Substitutions in a minibinder against a bacterial HIT domain-containing protein

The binder covers a surface made mostly of loops, along with a short helix near the target's N-terminus. The target is a bacterial HIT domain-containing protein, and the 83-residue binder meets it with two helices and a trailing loop. All structures and outcomes here are computed rather than measured, and real binding may differ.

Target: MDCLFCKIVAKDIPSQTIVETDHVIVIPDIAPKAKVHVLAIPKQHLVTFTDFTDDTKSIMGELTMAVKQAVQQLGIAESGYKVIVNNGRDGGQAVPHLHMHVLGGERVKGVT

Starting binder: GMSKEEEKRYELLLRQKIKILEFFREKIKKLRERIKRNKLSKKERREVLRKIRQYRRQFRKTLRNLIRFLKNGGKSPYFGIFF

A model of the two together, with the target as the first chain:
Amino acid sequence: MDCLFCKIVAKDIPSQTIVETDHVIVIPDIAPKAKVHVLAIPKQHLVTFTDFTDDTKSIMGELTMAVKQAVQQLGIAESGYKVIVNNGRDGGQAVPHLHMHVLGGERVKGVT
Amino acid sequence: GMSKEEEKRYELLLRQKIKILEFFREKIKKLRERIKRNKLSKKERREVLRKIRQYRRQFRKTLRNLIRFLKNGGKSPYFGIFF
């Protein structure tokens, strides 16, 4: 797959894996914006929320559970974190592969 | 000096950053080749040029991150806690 995150999932590009499940990988963001900044990425290539179908909708639950495991391991579950999904150009999505930013370890500035 | 674990993590992160730069360079190269073939509609050409600009921004972002990583010996405020 000619996609940056697909190459990371395939291990063609190395990464520090924080959490890996059958369907999800959680890795550090290469350019972090907070003390803790990780990406939860489905192994299946979905681009935005509008790519979900009834057959793939369970992947959102898998992403949620991987984020839960990641924030517990990273020690930010109690202090709090922000989860951001950027969809498409106006959403600021830089890599066209669905991914959840998880930011914490300090006060995360931004909308709201 | 660094411990063996720190050296392995440093080398992994360095390899990662280099491979990400290579990925974006190749994406830009392929899109430039499409432009040179001159078989794109005006709309398609504009879309390809937009993608080239996006990949160039990602390349520069990754390059700045790599330079900072090298200058700090693999340490940064965000790498003080290696995962």

Each mutant is built on and compared with the reference, the best design so far. Residues belong to the binder unless labelled as the target's.

1. The predicted affinity conferred by R9Y+L12V+F23L trails that of the reference by a wide margin. In the first helix, R9 lies against target Q16, L12 against target S15, and F23 across target D2, C3, L4 and K7. The mutant has no reliable pose, so lost coverage from the smaller side chains at 12 and 23 is only a possible explanation.

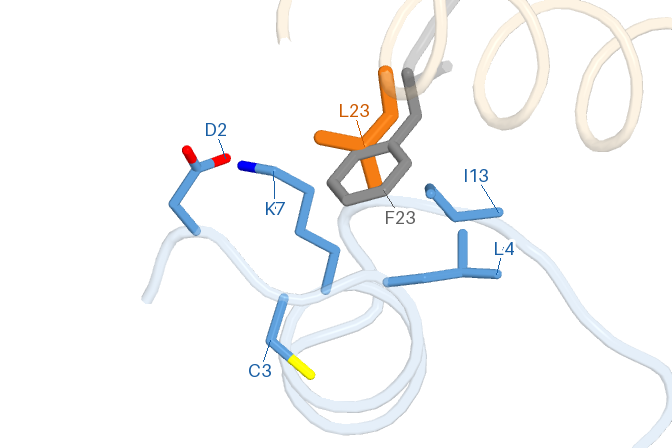
F23L overlaid on the reference pose by target D2, C3, L4 and K7, with the old side chain gray, the new one orange and target residues blue. Each close-up shows one of several predicted models, with close polar atoms joined by dashes; the description keeps to bonds found in a majority of the models.

2. The L12K+I20S mutant is predicted to engage the target far less strongly than the reference. L12 and I20 offer nonpolar surfaces to target S15 and L4, respectively. Making both polar probably weakens that packing, though the mutant cannot be placed dependably.

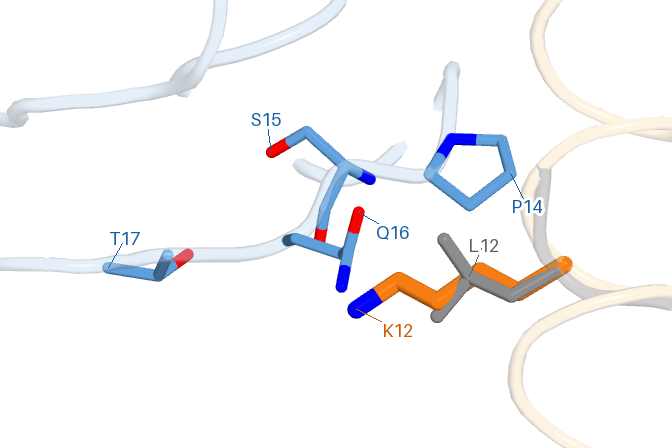
L12K overlaid on the reference pose by target P14, S15 and Q16.

3. Predicted affinity for L12N+I20L+F24G: severely compromised. I20 and F24 both rest on target L4. No trustworthy pose emerges, but glycine removes a ring from that contact and tends to destabilize helices, while asparagine makes position 12 polar.

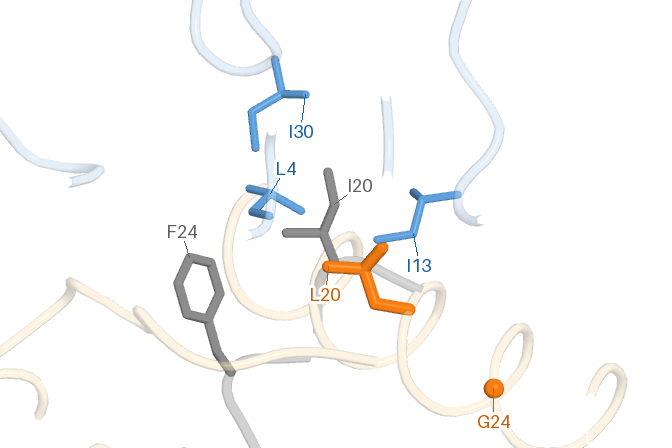
I20L and F24G near target L4, I13 and I30.

4. Given I20M+N65M, the mutant is expected to surpass the reference in binding. M20 keeps the contact with target L4 and also reaches target I30. On the second helix, M65 trades asparagine's hydrogen bond to the target I30 backbone for packing against target I30 and A31. T62 also meets target I30, and Q58 gains a hydrogen bond to the target A94 backbone. Flexible nonpolar side chains plausibly enclose the isoleucine better, although neither substitution is tested alone. This becomes the reference.

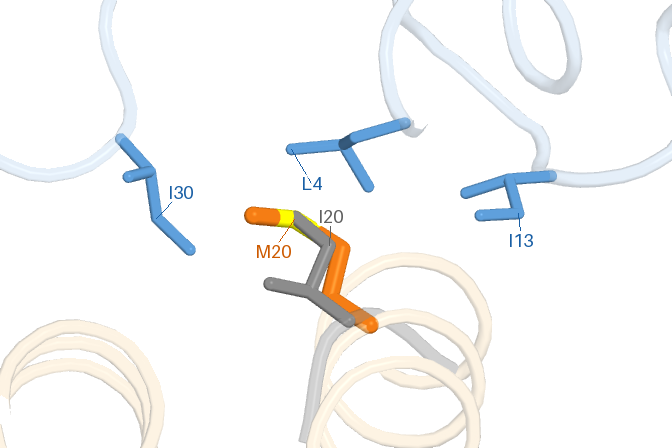
I20M among target L4, I13 and I30.

5. Following Q16N+K19I+F83Y, the complex shows greatly impaired predicted binding. In the reference, Q16 hydrogen-bonds to the target P14 backbone, K19 lies along target I13 and P14, and the terminal F83 touches target Q16, I18, P28 and L74. A shorter amide may not reach, and a hydroxyl may not suit the mostly nonpolar site, but there is no credible pose to check.

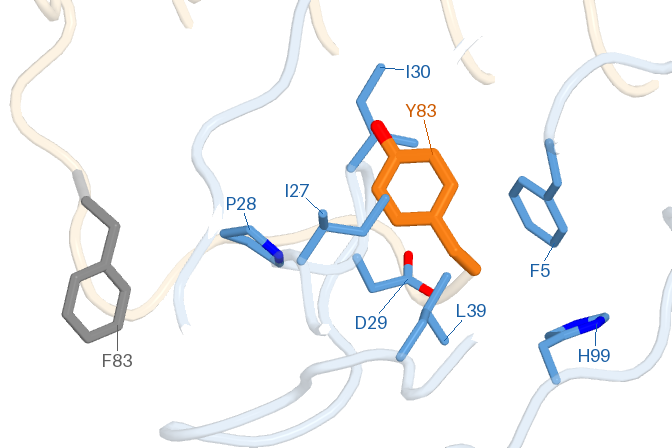
F83Y overlaid on the reference pose near target F5, I27, P28 and I30.

6. Here's what L13E+K61F does to this binder: it lowers predicted affinity. L13 only grazes target Q16, and E13 makes no lasting contact. F61 sits on target A31 as the lysine did, while neighbouring T62 loses target I30. The ring may disturb the local fit without adding a partner.

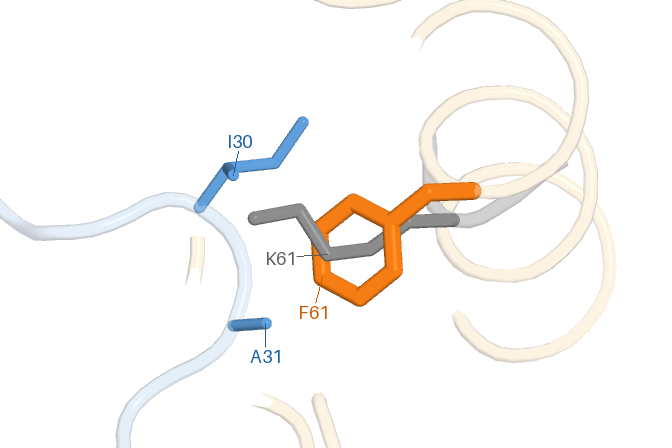
K61F beside target I30 and A31.

7. The predicted affinity conferred by L13A+F23N+Y78A falls far below the reference's. Two rings disappear: F23 from the target's N-terminal patch, and Y78, in the binder's loop, from target P32, A34 and K35. With L13 marginal, the rings are likelier causes, but the pose is too uncertain to separate them.

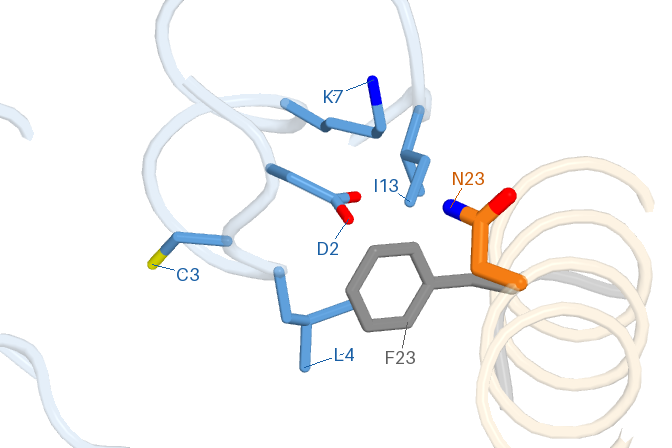
F23N overlaid on the reference pose by target D2, C3, L4 and K7.

8. The K9+M27+Y50 combination, made by R9K+K27M+R50Y, is predicted to engage the target more strongly than the reference. On the second helix, R50 has no stable contact, whereas Y50 lies against target R89. Replacing a positive charge with a ring plausibly suits that arginine, although R53 now comes near it. M27 still touches target D2 without the lysine's salt bridge, and K9 only brushes target Q16. Credit cannot be divided among the three, and all carry forward into the new reference.

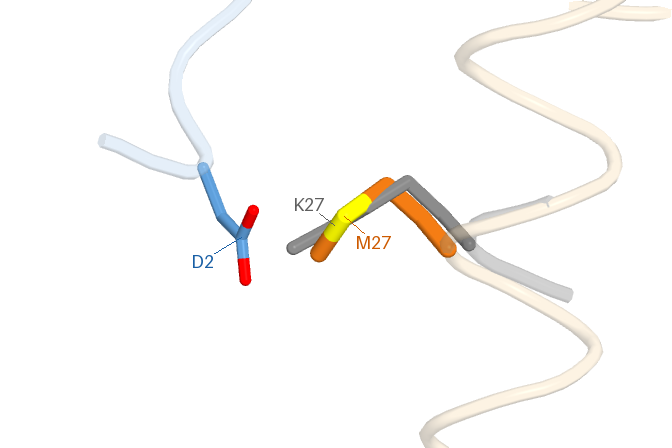
K27M next to target D2.

9. Predicted affinity for Y50W+M65F: badly compromised. W50 retains target R89, but F65 only skims target I30 and P32, where methionine fitted against target I30 and A31. K61 also loses target A31 and approaches the like-charged target K33. This suggests that a rigid ring fits poorly at 65.

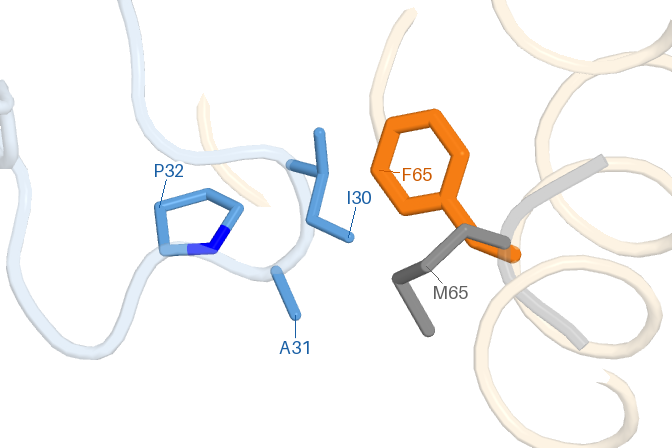
M65F near target I30, A31 and P32.

10. Given Q16L+Y50L, the mutant is expected to fall far short of the reference in binding. Leucine can neither reproduce Q16's hydrogen bond to target P14 nor offer target R89 an aromatic face. With no dependable pose, either loss could matter.

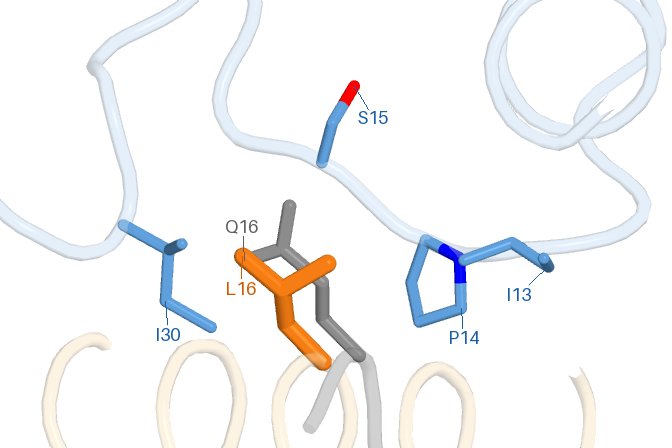
Q16L near target I13, P14 and S15.

11. Following Y78P+F79P, the complex shows essentially unchanged predicted binding. P78 gives up the tyrosine's contacts with target P32, A34 and K35, and position 79 has no persistent contact either way. Those loop contacts therefore look dispensable, pointing toward F23N as the trouble in mutant 7. The reference stays.

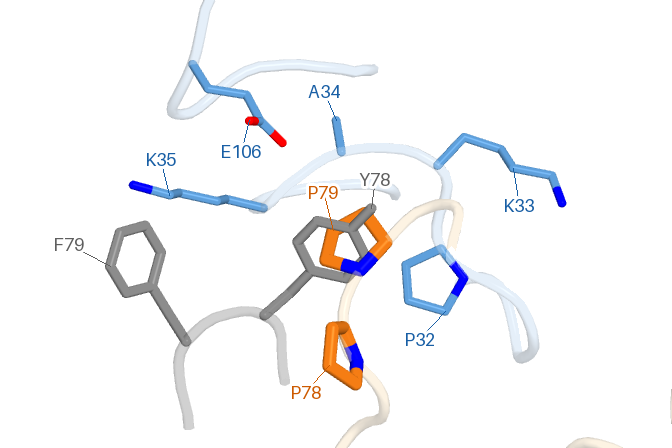
Y78P and F79P near target P32, A34 and K35, with the old binder overlaid on the new pose.

12. Here's what K30L+Y50H+Y78F does: it sharply lowers predicted affinity, leaving no reliable pose. Leucine cannot keep K30's salt bridge to target D2, and histidine offers target R89 a smaller, more polar ring. Since position 78 tolerates even proline, these two substitutions are the stronger suspects.

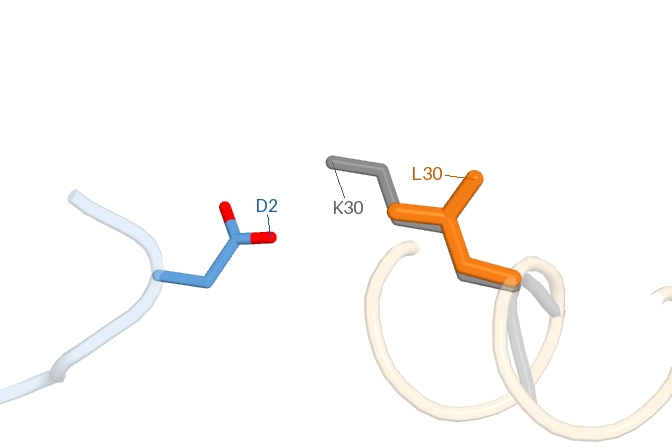
K30L overlaid on the reference pose beside target D2.

13. The predicted affinity conferred by L13E+F79I+F82M roughly equals that of the reference. E13 loses a faint contact, I79 forms a backbone-to-backbone hydrogen bond with target K35, and M82 just reaches target Q16. The binder's Q16 loses its hydrogen bond to target P14, so that bond appears replaceable. Tolerance of L13E here also hints that K61F hurt mutant 6. Nothing carries forward.

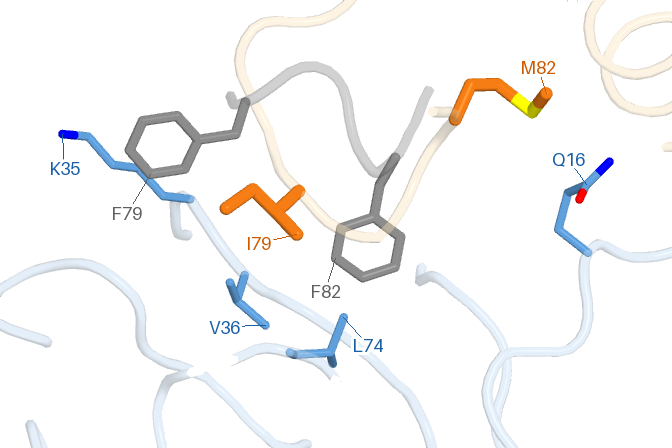
F79I and F82M near target Q16, K35 and L74, with the old binder overlaid on the new pose.

14. The L12V+F23L+F82W mutant is predicted to engage the target much less strongly than the reference. V12 keeps target P14 and S15 but loses target Q16. L23 keeps target L4 and K7 but loses target D2 and C3, and F24 slips off target L4. W82, like F82, has no lasting contact. Thinner packing along the first helix is the likely cause, perhaps in mutant 1 too.

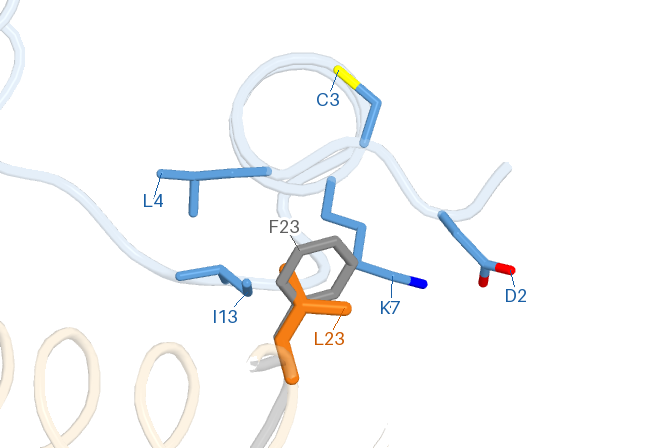
F23L beside target D2, C3, L4 and K7.

15. Predicted affinity for F23I+M27F+Y50F: heavily compromised. I23 touches only target K7 and I13, and although F27 covers target D2, C3 and K7, that evidently does not compensate. On the second helix, F50 no longer holds target R89, K61 leaves target A31 and T62 leaves target I30, so the damage may be spread across both helices.

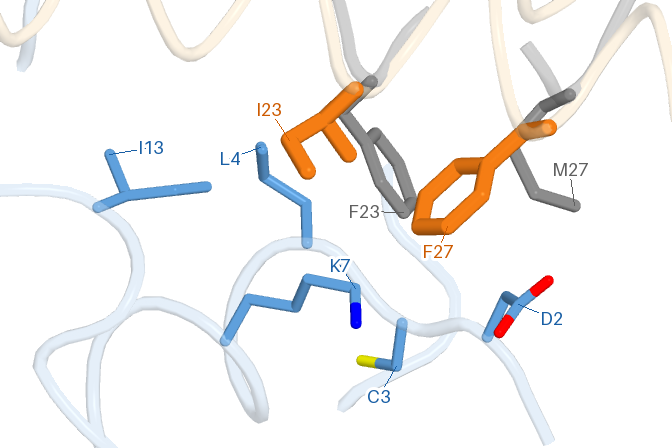
F23I and M27F by target D2, C3, K7 and I13.

16. Given F23W+Y50N+T62A, the mutant is expected to bind far more weakly than the reference. W23 reaches target C3, L4 and I13 but loses target D2 and K7, and F24 comes off target L4. N50 misses target R89, and A62 scarcely meets target I30. Extra bulk at 23 seems no substitute for fit, though three sites change at once.

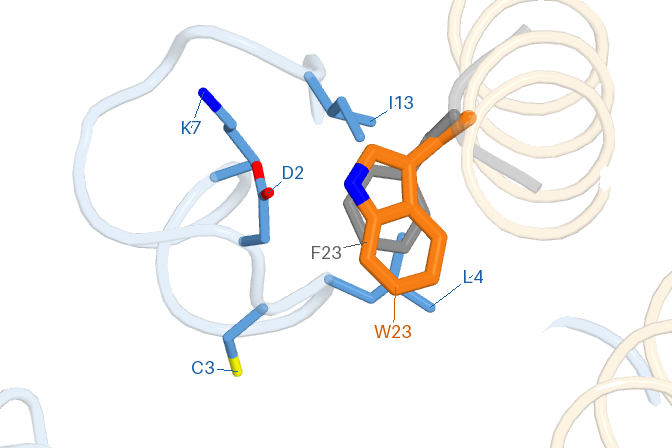
F23W among target C3, L4, K7 and I13.

17. Following Q16Y+F24R, the complex shows severely impaired predicted binding. Tyrosine may crowd the spot where Q16 meets target P14, and arginine puts a charge against the nonpolar target L4. Both are inferences, as the mutant has no convincing pose.

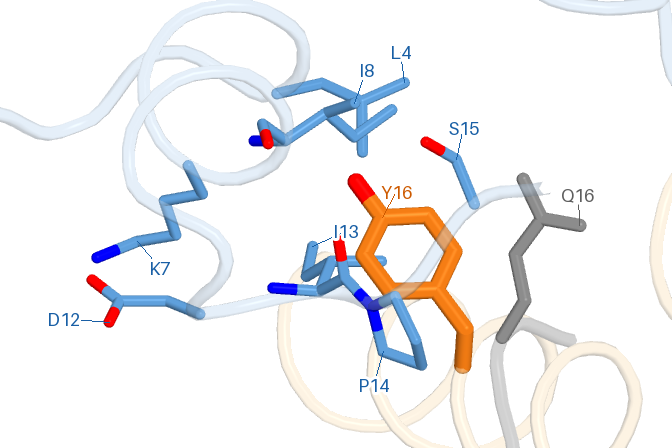
Q16Y overlaid on the reference pose near target I13, P14 and S15.

18. Here's what K9T+F23D+M27N does: it greatly lowers predicted affinity. K9 is peripheral, but F23 and M27 both cover target D2. Short polar replacements would lose that packing, and aspartate could repel target D2, though no reliable pose confirms this.

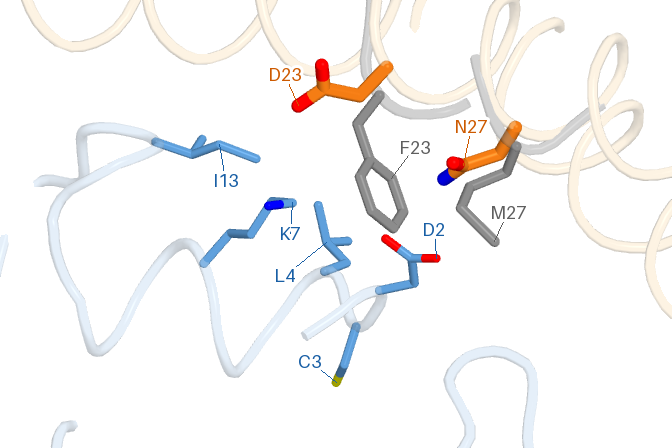
F23D and M27N overlaid on the reference pose by target D2, C3, L4 and K7.

The best design overall is mutant 8, carrying R9K+I20M+K27M+R50Y+N65M. It has a confidently modelled interface and is predicted to bind far better than the starting binder.

Final binder: GMSKEEEKKYELLLRQKIKMLEFFREMIKKLRERIKRNKLSKKERREVLYKIRQYRRQFRKTLRMLIRFLKNGGKSPYFGIFF

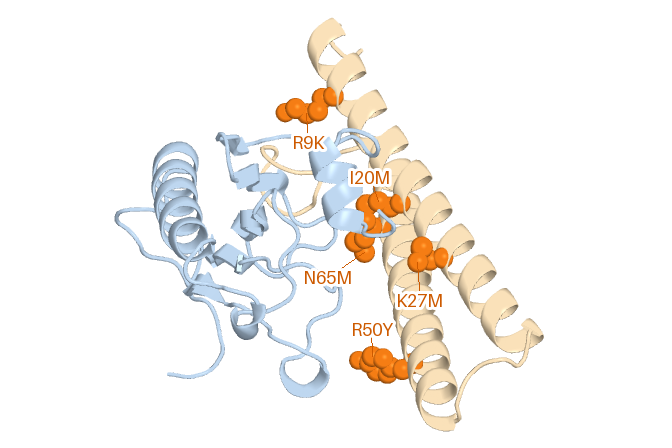
The final complex, with the target pale blue, the binder pale orange and side chains that differ from the start as orange spheres.

The predictions favor close, largely nonpolar coverage of two patches. Over target D2, C3, L4 and K7, they favor phenylalanine at 23, flanked by F24 and M27, with K30 supplying a salt bridge. Around target I30 and A31, they favor flexible methionines at 20 and 65, supported by K61 and T62. L12 and Q16 suit the loop around target P14, and tyrosine at 50 suits target R89. Positions 13, 78 and 79 look tolerant.

They disfavor smaller, polar or bulkier residues at 23, polar or shortened ones at 12, loss of the ring at 24, replacement of Q16, and rings at 61 or 65. Because every mutant combines substitutions, these single-position preferences remain inferences.